# Substitutions in a minibinder against a RimI-like acetylase

The target was a ribosomal protein S18 acetylase RimI-like enzyme from Bacillales, possibly one domain of it: MEQSFTIIQDIINEDFRATLAEPKDTEAVMALLTETAEWLRSQGSSQWSALLEGEDSHDTEGAIRRGDVFVFKKGGDVAGMVILMRKPSAWDSKLWGTRAHAKDGAVYLHRLAISRKHAKTGLGRSILDWATEGIQFEGKHTMRLDCGADNTTLNAFYARHGYTFVGDAEGYCTYEKSLGLNEC

The starting design was a 92-residue minibinder: SEPLEVLIKVNGKIFLVAMYRDHANLYVLDKDFNVIDKFKDIKTFEELEEKAKLYLGSEELAKEFKEKVFDFIGDNFDEVLFMELKGSLYLH

The target site included a hydrophobic patch around W39, L40 and W48, and another formed by L112, L128, L154, F157 and Y158. It also held the basic residues R116, K120, R125 and R160, and a polar stretch from D150 to T153.

All structures and outcomes here were computed, and none was checked by experiment. The starting design could not be placed on the target with confidence. Each step was compared with the baseline, the best design up to that point.

## Step 1: E67D

E67D, in the binder's second helix, was favored by the calculation and became the baseline. A defined pose emerged, in which D67 formed a salt bridge with target R160. Aspartate keeps glutamate's charge on a shorter, less flexible side chain, which may have helped position it against the arginine.

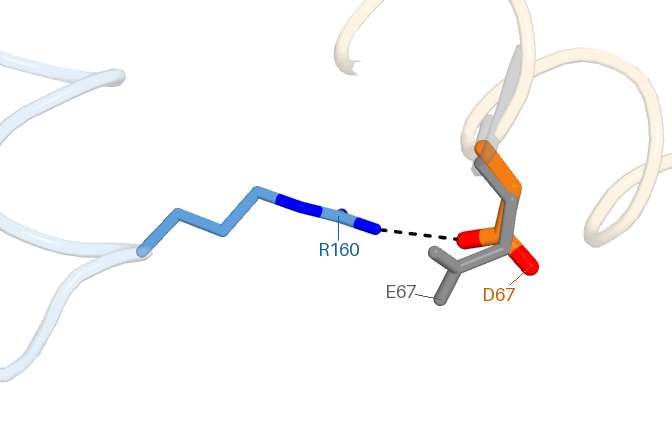
E67D is shown with the old side chain in gray, the new one in orange and target R160 in blue. These views use one predicted model apiece and draw its polar contacts as dashes; the description keeps to bonds found in a majority of the models.

## Step 2: L81A

L81A, further along helix 2, ranked lower and was dropped. The leucine had rested against target L112 and L154, and with alanine no reliable pose remained. A methyl group was probably too small to fill this hydrophobic space.

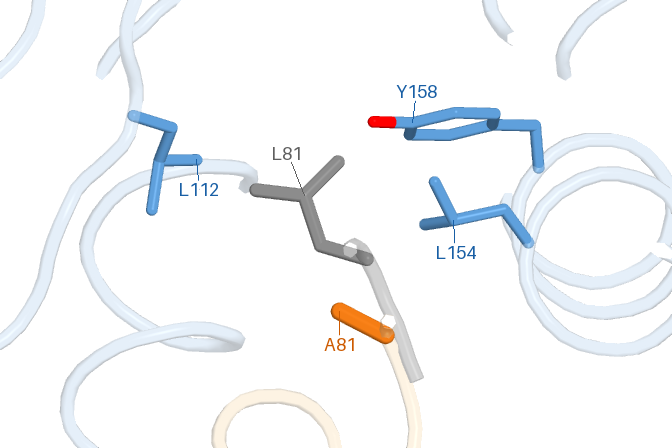
L81A is shown with target L112, L154 and Y158.

## Step 3: Y20F

The loop substitution Y20F left the ranking essentially unchanged and was not carried forward. Y20 had hydrogen-bonded to target T153 through its backbone, whereas F20 only grazed that residue. The tyrosine hydroxyl appeared to matter little.

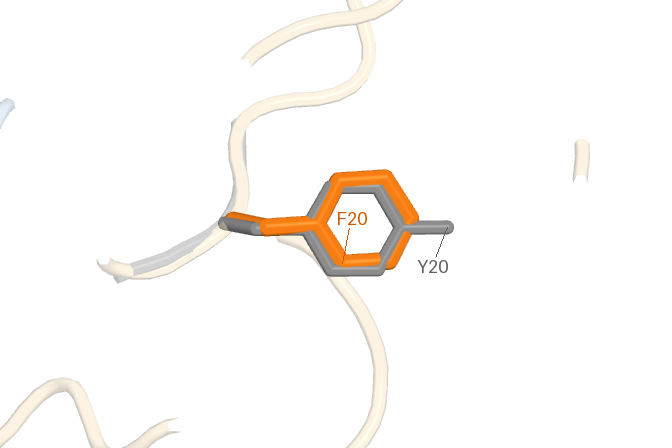
Y20F is shown with no target residue near enough to draw.

## Step 4: F77L

With F77L in helix 2, the design was predicted to bind more tightly and became the baseline. F77 had contacted target L112, G124, R125, L128, L154, F157 and Y158, of which leucine kept G124, L128 and F157. Binder R21 gained a backbone hydrogen bond to target T152, and binder M83 settled against target T153, while packing on target K120 and W39 was lost elsewhere. The smaller side chain may have let the helix seat more comfortably, despite touching less itself.

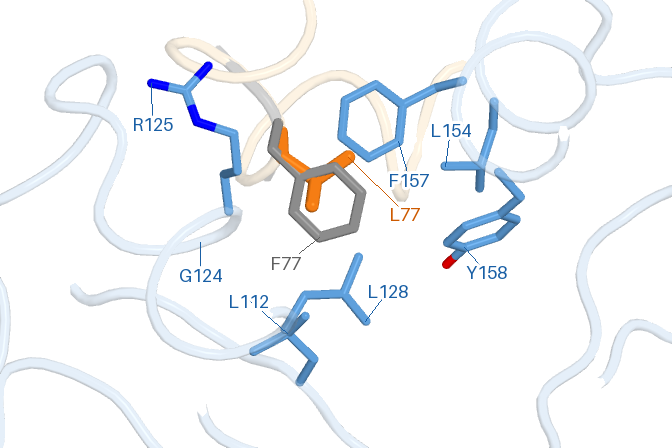
F77L is shown among target residues including G124, L128, L154 and F157.

## Step 5: L89E

L89E, in the binder's C-terminal loop, ranked higher and was kept. Neither side chain held a lasting contact with the target, and binder R21 lost its backbone hydrogen bond to target T152. The contacts did not explain the gain.

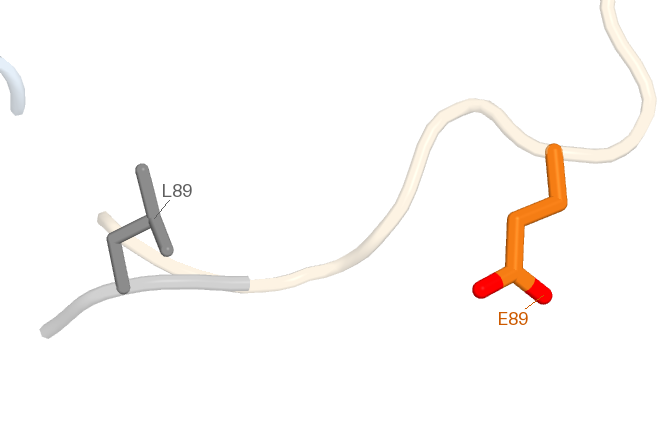
L89E is shown with the old binder overlaid on the new pose and no target residue in range.

## Step 6: M83R

M83R, in the loop after helix 2, was predicted to be severely damaging and was discarded. Methionine had lain against target T153, but arginine found no stable partner. Despite some new contacts elsewhere, binder D75, E79 and V80 lost their polar links to target T121, K120 and N151, respectively. Replacing a nonpolar contact with a charge may have shifted the adjoining helix.

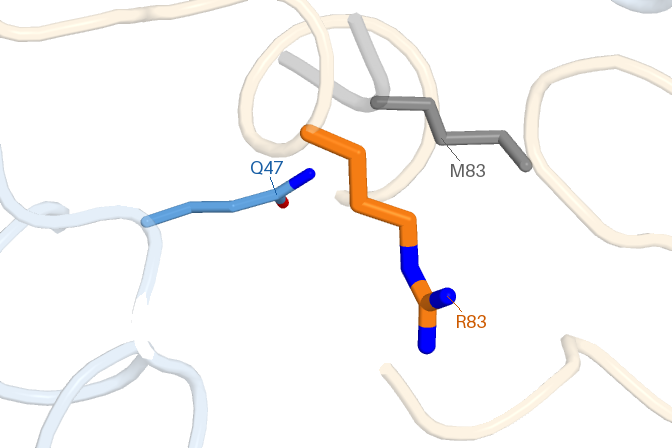
M83R is shown near target Q47, with the old binder overlaid on the new pose.

## Step 7: I73M and F82D

Made together in helix 2, I73M and F82D ranked far lower, and neither was kept. M73 preserved the isoleucine's contacts with target T153 and F157. F82 had nestled among target T36, L40, Q47 and W48, with a backbone hydrogen bond to Q47. D82 instead touched target W39 and paired with target R116, which lost its salt bridge to binder D78. Removal of the aromatic ring was the likelier cause, although this step could not separate the substitutions.

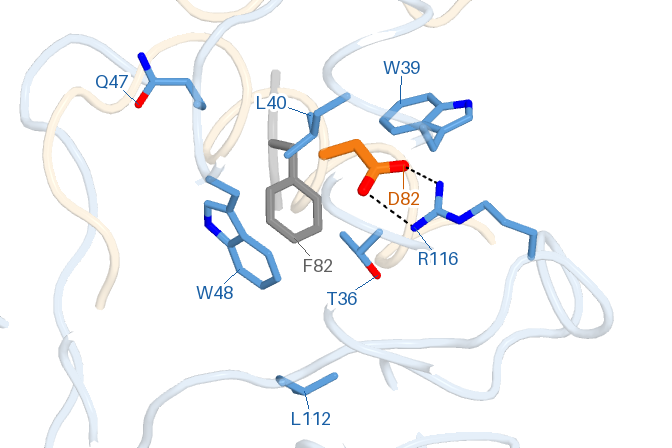
F82D is shown with target residues including W39, L40, W48 and R116.

## Step 8: M83V

The calculation strongly disfavored M83V, so methionine stayed. Valine gave up the packing against target T153 and only brushed target Q47 and N151. Together with M83R, this suggested that the position needed both reach and nonpolar character, since valine lacks the first and arginine the second.

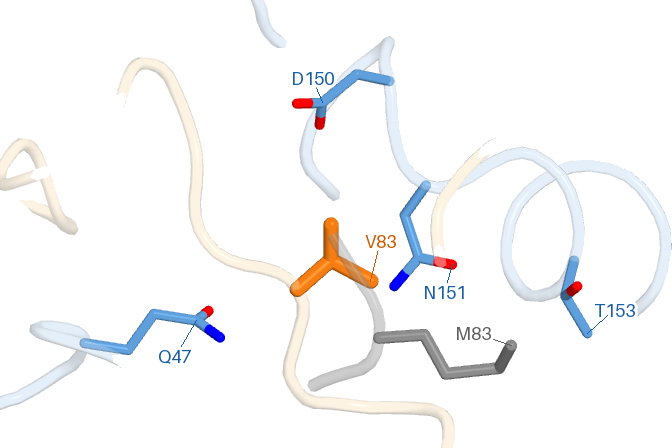
M83V is shown with target Q47, D150, N151 and T153.

## Step 9: F82V

The F82V design was predicted to bind much more weakly and was set aside. Valine touched target W39 and L40 but lost the ring's other partners, T36, Q47 and W48. The backbone hydrogen bond between binder D75 and target T121 also disappeared. Hydrophobicity alone seemed insufficient for a patch that accommodated a broad aromatic ring.

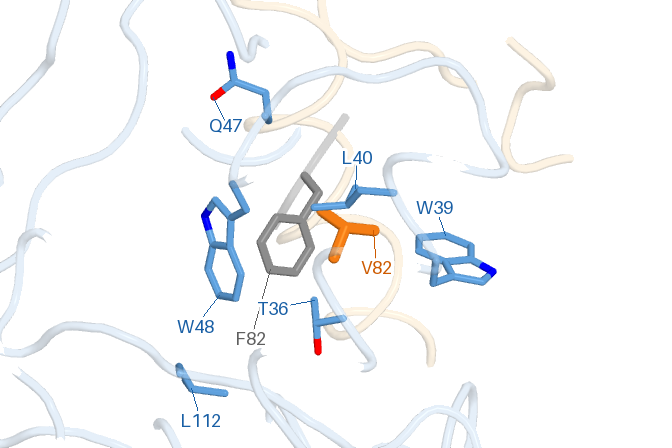
F82V is shown with target T36, W39, L40, Q47, W48 and L112.

## Step 10: L85A

L85A, in the C-terminal loop, was predicted to be advantageous and joined the baseline. Both leucine and alanine made only glancing contact with target D150, but binder M83 gained a backbone hydrogen bond to target N151. Trimming a bulky, little-used side chain may have let the loop approach this polar stretch.

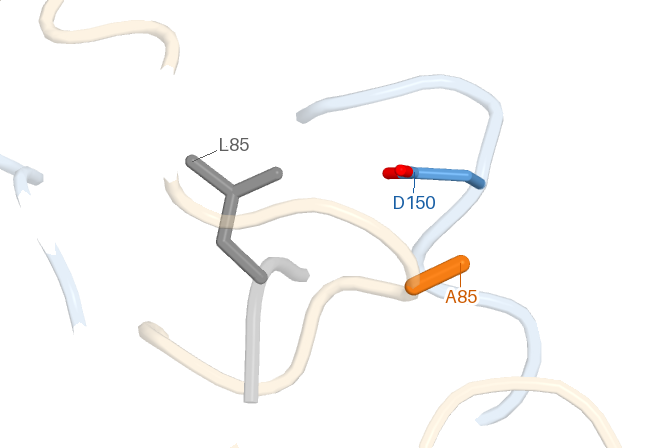
L85A is shown near target D150, with the old binder overlaid on the new pose.

## Step 11: M19I and D22N

M19I in strand 2 and D22N in the following loop were together predicted to stabilize the complex, and both were kept. I19 packed against target T153, whereas methionine had held no consistent contact. D22 had skimmed target T152, and N22 lightly touched target D150, T152 and T153. Binder Y20 and R21 gained backbone hydrogen bonds to T153, and R21 also met target N151, although binder V80 lost its T153 packing. The new branched side chain, the removal of a negative charge near D150, or both could have been responsible.

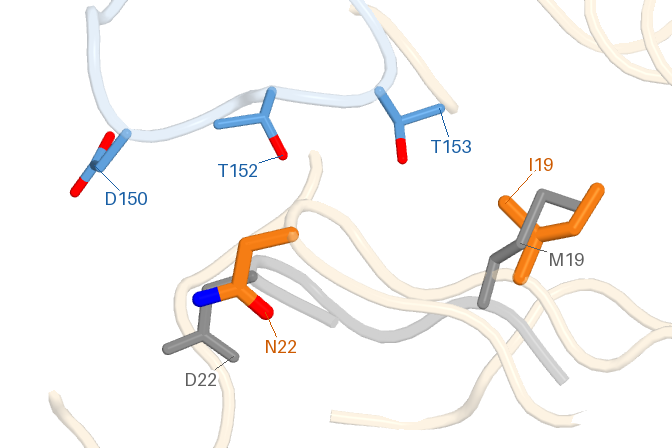
M19I and D22N are shown with target D150, T152 and T153.

## Step 12: K66W

K66W, in helix 2, was disfavored by the calculation and was not adopted. Lysine had placed a positive charge close to target R160, and tryptophan packed against that arginine instead. Such an exchange would ordinarily look helpful, so the contacts left the result unexplained.

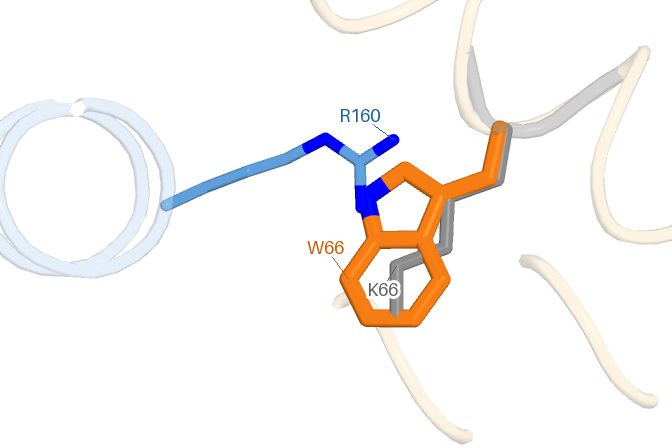
K66W is shown beside target R160.

## Step 13: L91I

Near the C-terminus, L91I was predicted to be tolerated without benefit, and the baseline stood. Leucine had no persistent target partner, while isoleucine leaned on target Q47. An extra contact from this end of the binder apparently counted for little.

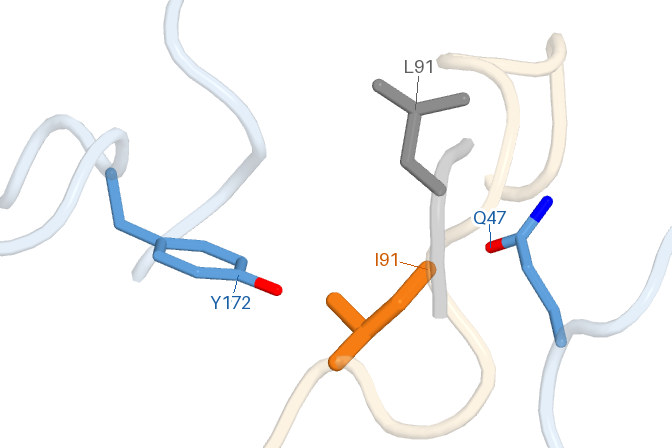
L91I is shown with target Q47 and Y172, with the old binder overlaid on the new pose.

## Step 14: L81Y

L81Y was predicted to destabilize the complex, so leucine remained. Tyrosine kept the contacts with target L112 and L154 and added packing and a hydrogen bond with target Y158. However, binder R21 lost a backbone hydrogen bond to target T152. Since alanine had also ranked lower, this space seemed best matched by a medium-sized aliphatic side chain.

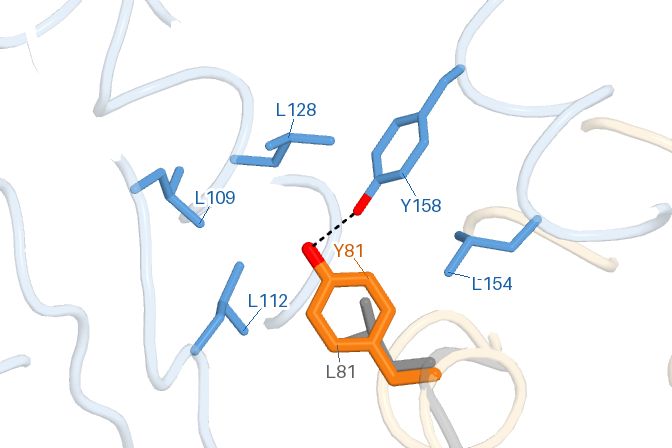
L81Y is shown with target L109, L112, L128, L154 and Y158.

## Step 15: F70Y

F70Y, in helix 2, ranked below the baseline and was dropped. Phenylalanine had lain across target A156, F157 and R160. Tyrosine kept the latter two and hydrogen-bonded to target H161, but left A156. Binder F45 also traded target T153 for R160. The hydroxyl may have drawn the ring away from a better nonpolar fit.

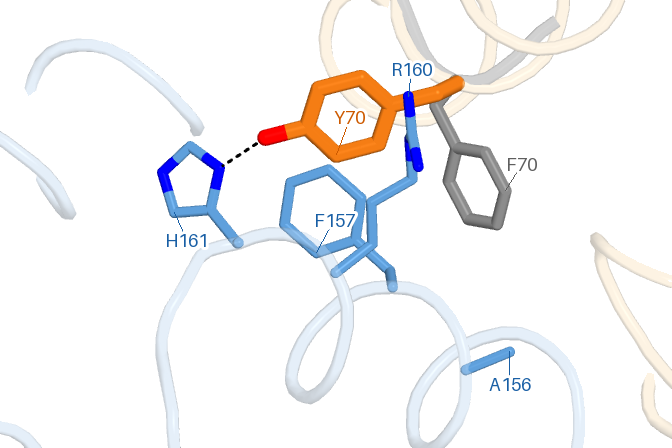
F70Y is shown with target A156, F157, R160 and H161.

## Step 16: K66N

With K66N, the design was predicted to bind more weakly, and lysine was retained. Asparagine removed the like charge near target R160 and scarcely reached that residue. Binder F45 and F70 lost target T153 and A156, respectively, and picked up target R160 and H161. That shift may have contributed here, but it did not explain why lysine also outranked tryptophan.

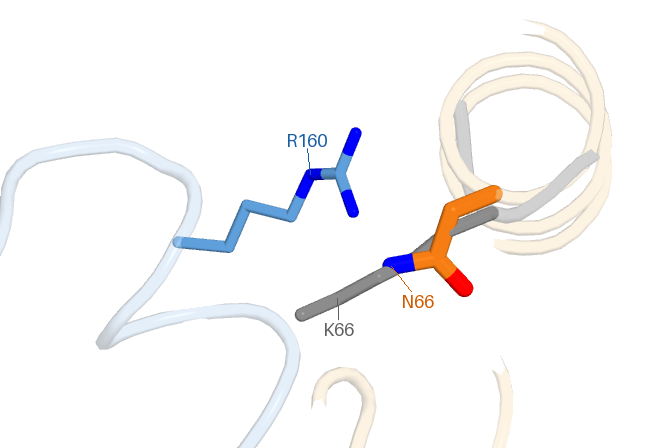
K66N is shown beside target R160.

## Step 17: F82E

F82E was predicted to destabilize the complex greatly and was discarded. Like valine, glutamate touched target W39 and L40 without reaching T36, Q47 or W48. Binder E84 also lost its hydrogen bond to target Q47. Every design lacking F82 had ranked far lower, whether the replacement was acidic or nonpolar, which pointed to the missing ring as the shared cause.

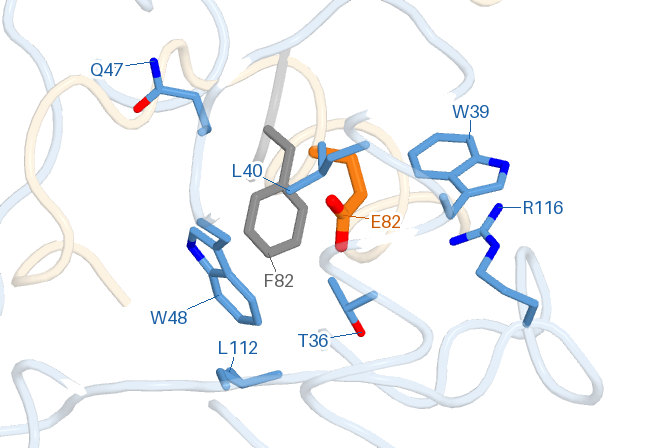
F82E is shown with target residues including T36, W39, L40, Q47 and W48.

## Step 18: Y90N

Y90N, in the C-terminal loop, ranked about level with the baseline and was not kept. Tyrosine had made no sustained target contact, while asparagine grazed target Q47, W48, A50 and Y172. Binder H92 gained a hydrogen bond to target D146. As with L91I, peripheral contacts seemed to add little.

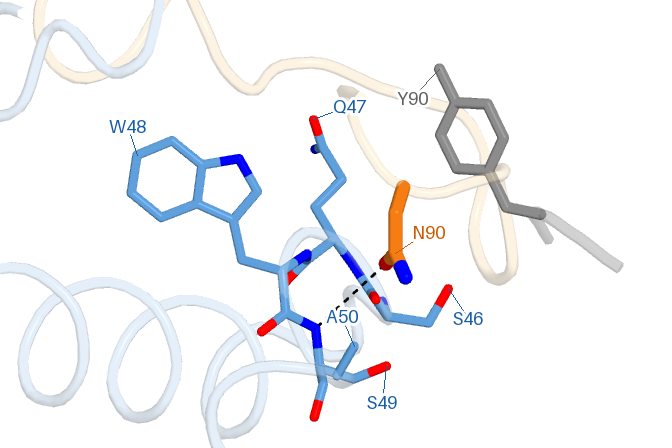
Y90N is shown with target S46 through A50, with the old binder overlaid on the new pose.

## The final design

The best design was the baseline from step 11, carrying M19I, D22N, E67D, F77L, L85A and L89E. It ranked far higher than the start, and its interface was predicted with confidence.

Its sequence was: SEPLEVLIKVNGKIFLVAIYRNHANLYVLDKDFNVIDKFKDIKTFEELEEKAKLYLGSEELAKEFKDKVFDFIGDNLDEVLFMEAKGSEYLH

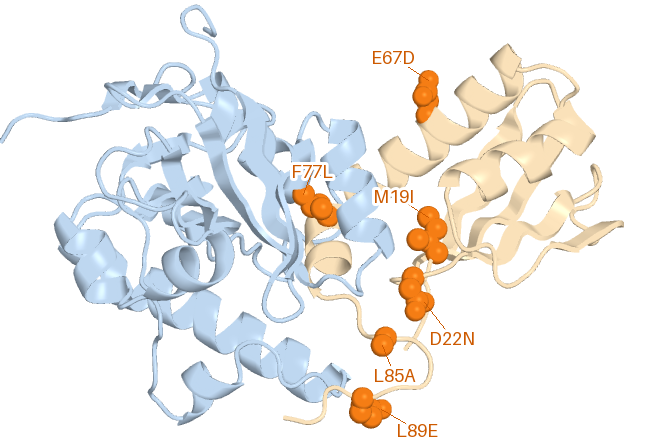
The final complex is shown with the target in pale blue, the binder in pale orange and the side chains that differ from the start as orange spheres.

## What the predictions favored against this target

Binder helix 2 carried most of the modelled interface. The predictions favored phenylalanine at binder position 82 against target L40 and W48, and at 70 against target A156 and F157. They favored leucine at 81 against target L112 and L154, and at 77 against target L128 and F157. Just past the helix, long, nonpolar M83 far outranked both replacements, although it was not among the final steady contacts.

Acidic binder residues complemented the target's basic ones: D67 paired with R160, D75 with R125, D78 with R116, and E79 with R116 and K120. Of these binder positions, only 67 was varied. The binder loop around R21 engaged target D150 to T153, with I19 and N22 favored as a pair. Alanine at 85, glutamate at 89 and lysine at 66 were also preferred, the last two for unclear reasons.

The predictions argued most strongly against replacing binder F82 or M83. They also disfavored shrinking or enlarging L81 and adding a hydroxyl to F70. In these nonpolar parts of the site, side-chain fit appeared to matter more than an extra hydrogen bond.